Mutating a Minibinder Against a Hamiltosporidium DUF788 Protein

The starting design is a 63-residue minibinder, two helices joined by a loop, with no reliably predicted position on its target, a putative DUF788 domain-containing protein from Hamiltosporidium. All structures and binding outcomes here are computed predictions, not measurements.

Target sequence: MAGTSSKKILKRNNEIIKNLKNLETFVLIVSCILYRPLSINKIMIFIFKSFPELFGIFFIYKSGYRKEKDKEYYVSLDSKGIISMLFDFVYISQITKILTYFYNSFYFLYFILIISIVYEFYFRFKLRK

Starting binder sequence: PSIEEVVEAAIKLFESTDKALYYYHKYEDDDGEGREKVFKALIESIENALEFLKKAAELLAEA

The two are predicted to dock like this:
Amino acid sequence: MAGTSSKKILKRNNEIIKNLKNLETFVLIVSCILYRPLSINKIMIFIFKSFPELFGIFFIYKSGYRKEKDKEYYVSLDSKGIISMLFDFVYISQITKILTYFYNSFYFLYFILIISIVYEFYFRFKLRK
Amino acid sequence: PSIEEVVEAAIKLFESTDKALYYYHKYEDDDGEGREKVFKALIESIENALEFLKKAAELLAEA
Repeated sequence: MAGTSSKKILKRNNEIIKNLKNLETFVLIVSCILYRPLSINKIMIFIFKSFPELFGIFFIYKSGYRKEKDKEYYVSLDSKGIISMLFDFVYISQITKILTYFYNSFYFLYFILIISIVYEFYFRFKLRK
Repeated sequence: PSIEEVVEAAIKLFESTDKALYYYHKYEDDDGEGREKVFKALIESIENALEFLKKAAELLAEA
């Protein structure tokens, strides 16, 4: 396949993943300081609250590299559509986890995320004729 | 719900989401059966996510 195109996509994806990992490390450190999960119950709750962002990060990582049968190819992580939705999901999950330490009402941010996902799929299916 | 049930629900969620992303990219330009497969996979992923959240919340409430 076109090695120059794939090499540029791979380099860009690696930079994006590096920045995402740095941000998640910062978020984990801050949230650990805030929540202080020092007992088994607190650790389980902390893992549960962290699940949405980790789930999103896992699938961002997987989306950047696909091996289909005998082929390897790279999907640009700065493309629009489902990949941008995964990033939005991760960012809102990270912010929500930190903010809900102060006030549980910040969970309303997840409702905003759900509406955005429904809107994207509505346009995806309606506008693709 | 047991810890094993929560883990099984999580595995189903990860598998269905991977399938949905695979179909999304594979059938990106398809407007026939491919598009329907993407939609069904997305719905399955959402259903599995809700089931996982339900079981995980129930387990935490029991603890």

Mutations are always in the binder, and each design builds on the best design so far.

1. Problem: F14, in helix 1, has no assignable contacts while the binder's position is uncertain. What does F14L do?

Solution: It is disfavored by the calculation relative to the start. The position remains uncertain, so no contact explains the loss.

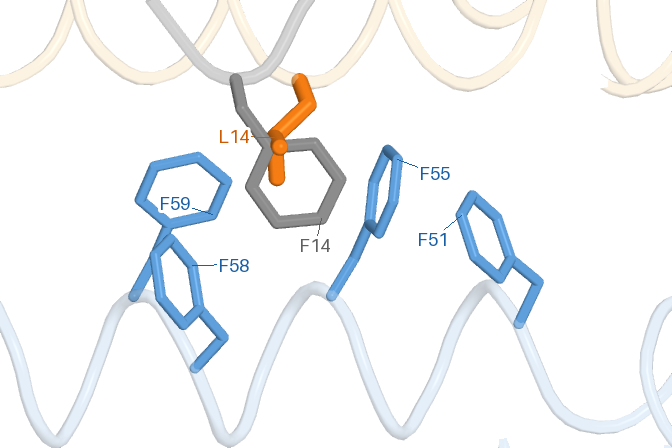
F14L beside target F51, F55, F58 and F59, with the old side chain gray, the new one orange and target residues blue. Only one of the repeated predictions is pictured each time, with dashes for its possible hydrogen bonds; the description keeps to bonds found in a majority of the models.

2. Problem: D18 and Y24 in helix 1 and L42 in helix 2 have no established partners. How does D18P/Y24I/L42I fare?

Solution: It is inferior by the score and still unplaced. Proline may disturb helix 1, but its effect is not isolated.

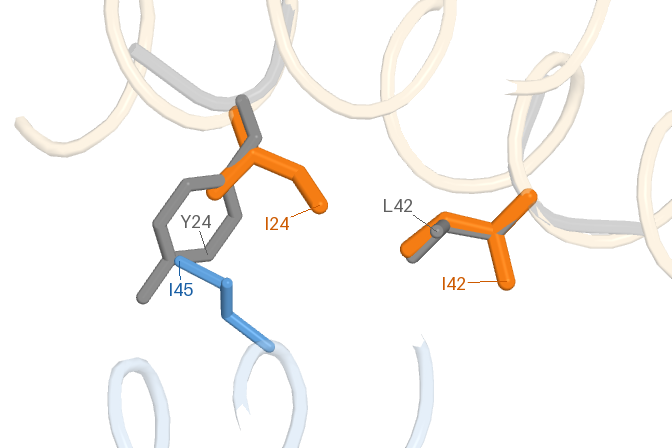
Y24I and L42I with target I45, the old binder overlaid on the new pose.

3. Problem: E28D shortens an acidic loop residue with no defined contacts. Does length matter here?

Solution: The score is essentially unchanged, and no clear binding mode emerges.

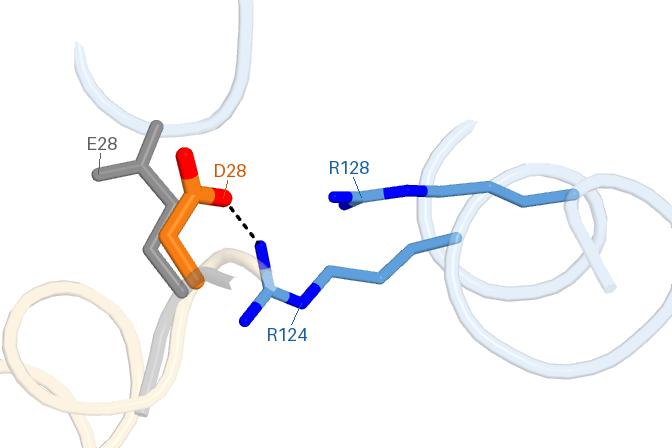
E28D with target R124 and R128.

4. Problem: R35, in helix 2, has no dependable partner. What follows when R35F trades its charge for an aromatic ring?

Solution: The design roughly ties with the start, its placement still unresolved.

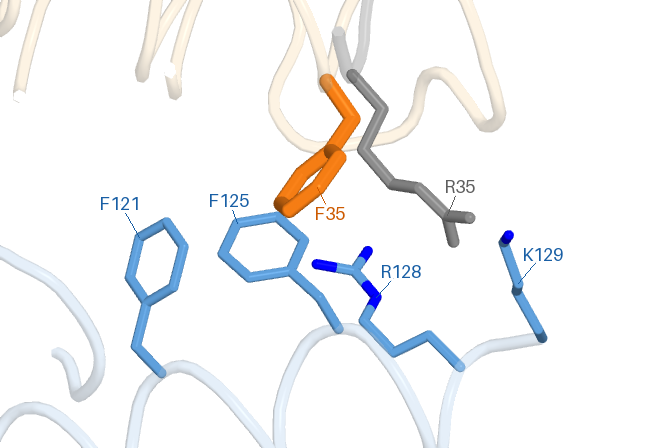
R35F with target F121, F125, R128 and K129.

5. Problem: L21A/Y22L/R35I changes both helices at positions without known contacts. How does it compare?

Solution: The calculation disfavors it. Without a trustworthy complex, the cause cannot be traced.

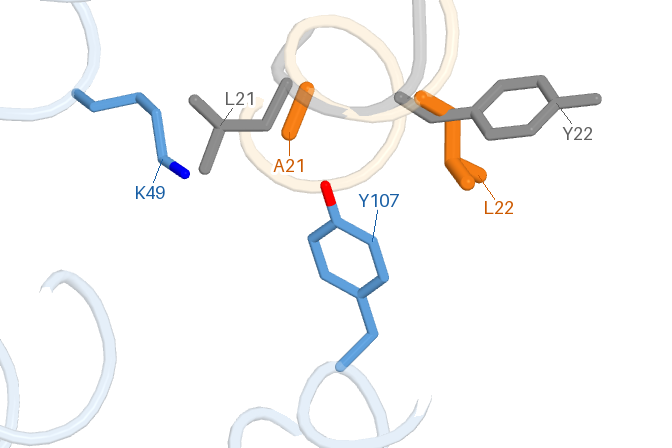
L21A and Y22L with target K49 and Y107, the old binder overlaid on the new pose.

6. Problem: K26, in helix 1, has no identified partner. What is the effect of K26H?

Solution: By the score it is inferior to the start, with no reliable contacts to say why.

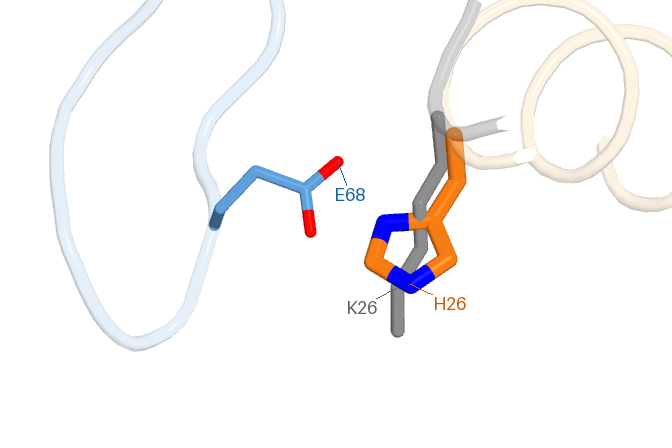
K26H with target E68.

7. Problem: R35Y puts a hydroxyl-bearing ring in place of R35, whose contacts are undefined. What happens?

Solution: The calculation has no real preference, and the binder's position stays in doubt.

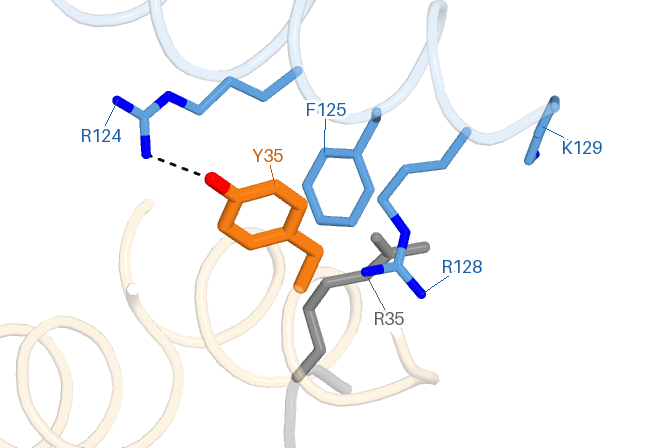
R35Y with target R124, F125, R128 and K129.

8. Problem: L13, in helix 1, has no settled contacts. How does its isomer perform in L13I?

Solution: It is disfavored and remains unplaced, so the start is still the best design so far. Isoleucine's lower helix propensity may contribute.

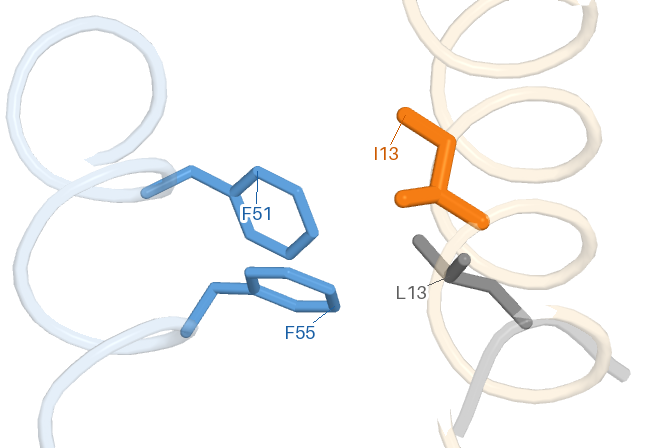
L13I with target F51 and F55.

9. Problem: Y24D replaces a bulky helix 1 ring, without established partners, with a short acid. What results?

Solution: The calculation favors it by a large margin, and Y24D is carried forward. The binder now adopts a well-defined position, with D24 resting against target I82 and hydrogen bonding to its backbone. A compact carboxylate probably provides an anchor that tyrosine, or the isoleucine of design 2, cannot.

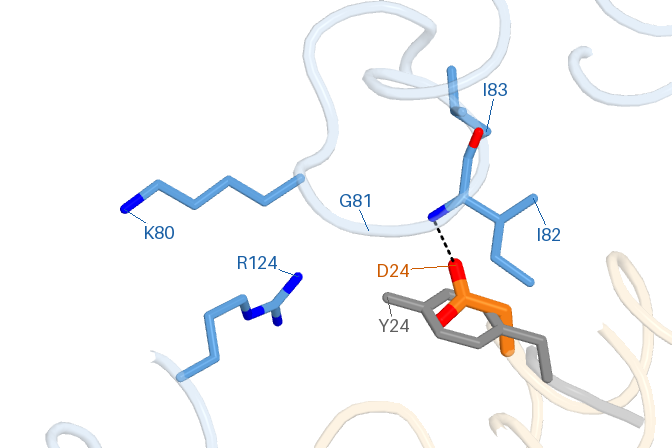
Y24D with target K80, G81, I82, I83 and R124.

10. Problem: Binder L21 nestles among target F59, S63, I82 and L86. Binder F39 touches target F121, and binder L42 meets target I82 and F121. How does L21T/F39L/L42F fare?

Solution: It is inferior to the best design so far. T21 hydrogen bonds to target R66 but loses leucine's packing. L39 adds target F125 to its contacts, and F42 adds target M85 and I117. The loss at position 21 may outweigh these gains, though the mutations are not tested separately.

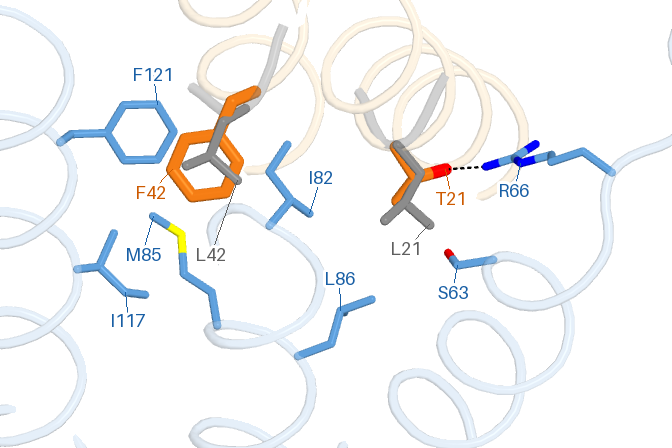
L21T and L42F with target S63, R66, I82, M85, L86, I117 and F121.

11. Problem: Binder R35 now lies against target F125 and hydrogen bonds to the backbone of target R124, close to that residue's positive charge. What does R35F do here?

Solution: It is favored by the calculation and is kept. F35 packs against target F121 and R124, while binder L42 gains contact with target M85. The ring likely helps by removing charge repulsion and covering nonpolar surface. The same mutation is neutral in design 4, perhaps because the binder must first be anchored.

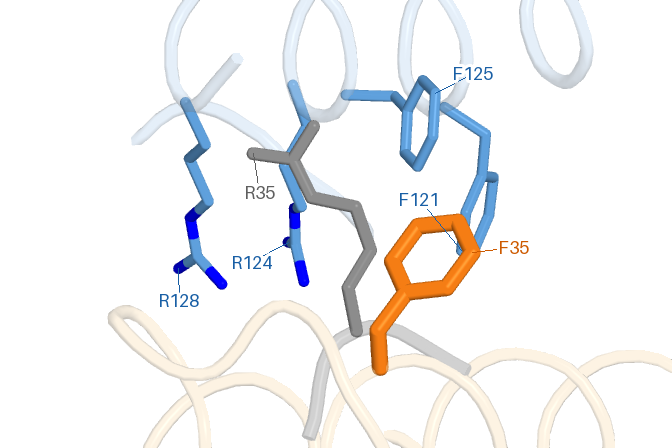
R35F with target F121, R124, F125 and R128.

12. Problem: E36, in helix 2, makes no lasting contact with the target. Does E36D matter?

Solution: The score stays about level, and the mutation is not kept. D36 also lacks a steady partner, which probably explains the tie.

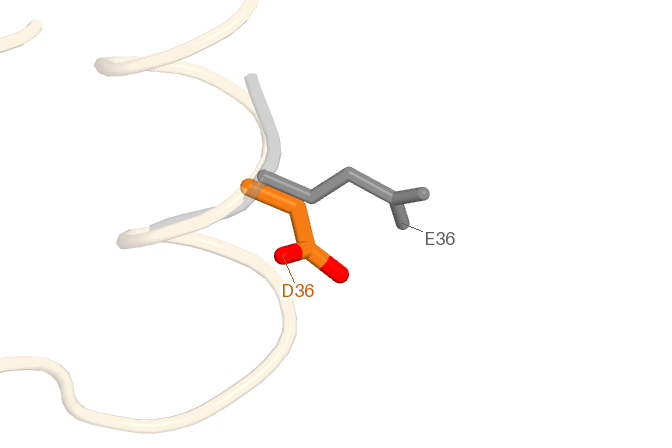
E36D, with no target residue near enough to draw.

13. Problem: Binder E28 forms a backbone hydrogen bond with target R128, binder E36 has no steady partner, and binder A57, in helix 2, touches target F48. What comes of E28P/E36D/A57W?

Solution: It is superior by the score, and all three mutations are carried forward. W57 lies against target F48, while neither P28 nor D36 consistently touches the target. In the binder's loop, D29 gains a salt bridge with target R124, and D30 gains packing with target L127 and a backbone-to-backbone hydrogen bond with target K129. Proline may organize the loop, and tryptophan may cover more nonpolar surface. Neither is isolated, although E36D alone makes little difference.

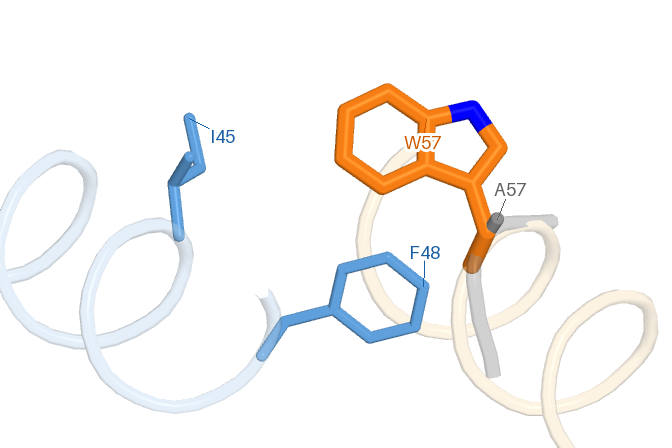
A57W with target I45 and F48.

14. Problem: Binder D18 forms salt bridges with target K62 and R66, binder D30 engages target L127 and K129, and binder L53, in helix 2, meets target F48 and F51. How does D18A/D30N/L53M compare?

Solution: It is strongly disfavored, and the binder can no longer be placed reliably. Losing the D18 salt bridges is a plausible cause, but the other mutations may share responsibility.

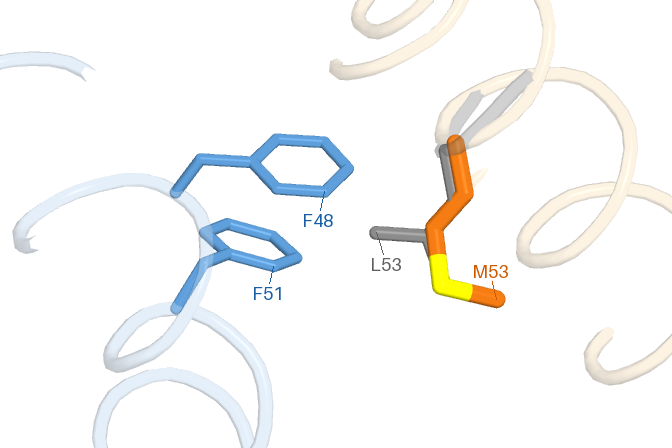
L53M with target F48 and F51, the variant overlaid on the earlier design's pose.

15. Problem: Binder F35 sits among target F121, R124, F125 and R128. What happens when F35D puts an acid beside these rings and arginines?

Solution: The design is far inferior by the score. D35 forms a salt bridge with target R124, but the ring's packing disappears. Binder D30 also loses target L127 and K129, and binder V38 loses target F121. One charge pair apparently cannot replace a ring that supports neighboring contacts.

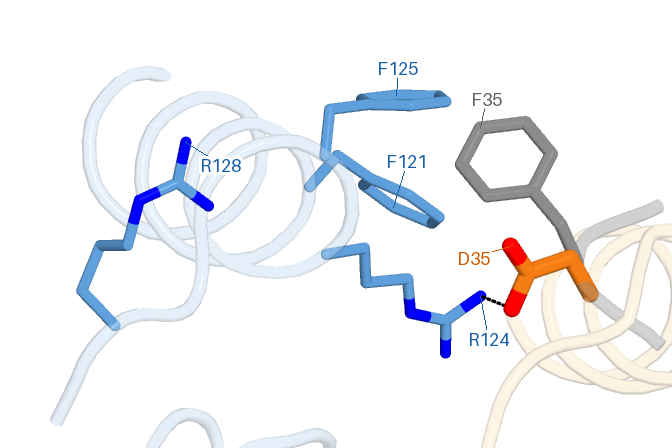
F35D with target F121, R124, F125 and R128.

16. Problem: Binder L13 touches target F51 and F55, and binder F52, in helix 2, also meets target F51. Binder L21 contacts target F59, S63, I82 and L86, with a backbone hydrogen bond to target R66. What does L13M/L21V/F52Y do?

Solution: The calculation disfavors it heavily, and the binding position becomes uncertain. Valine may be too short to replace L21, echoing threonine in design 10, but both designs carry other mutations.

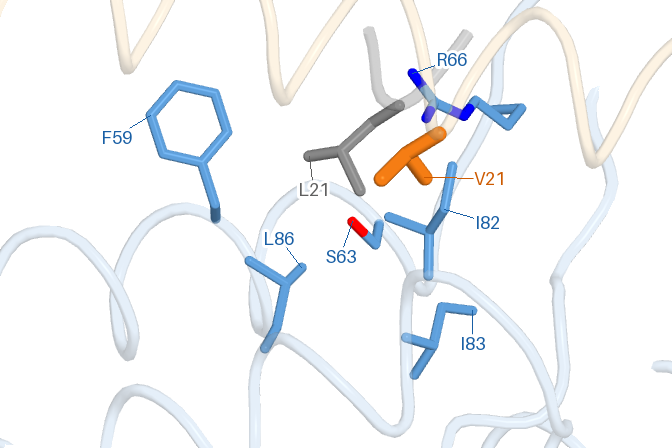
L21V with target F59, S63, R66, I82, I83 and L86.

The best design overall is design 13, which carries Y24D/E28P/R35F/E36D/A57W. It is far superior to the start by the score, and its interface is predicted with confidence.

Final binder sequence: PSIEEVVEAAIKLFESTDKALYYDHKYPDDDGEGFDKVFKALIESIENALEFLKKAWELLAEA

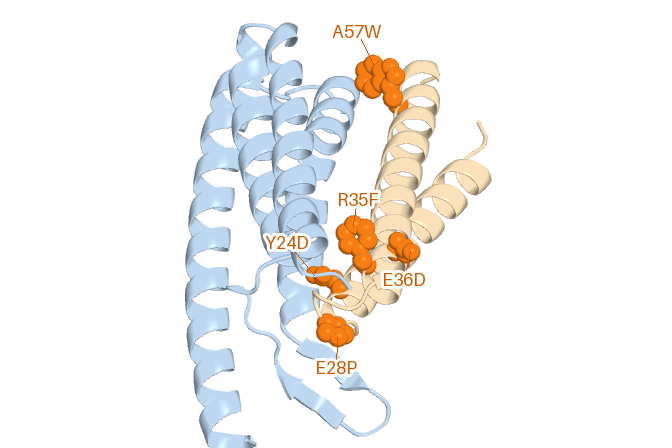
The whole final complex, with the target pale blue, the binder pale orange and side chains that differ from the start as orange spheres.

What does this target want from a binder? The predictions most clearly favor aspartate at binder position 24, which meets the backbone of target I82 and, in the final complex, pairs with target R124. With that anchor present, they favor phenylalanine at position 35, against target F121, R124, F125 and R128. Single mutations support both choices.

The remaining preferences rest mainly on modelled contacts and combined mutations. Nonpolar binder residues L13, F14 and L21 cover the patch around target F51, F55 and F59. Binder V38, F39 and L42 gather around target F121, while binder L53, W57 and L60 cover target F48. Acids at binder positions 18 and 29 complement target K62, R66 and R124, and proline at 28 may shape the loop.

The predictions argue against an acid at position 35, despite the nearby target arginines. Less certainly, they discourage shrinking binder L21 or removing the charge of binder D18, since every design containing either change is disfavored.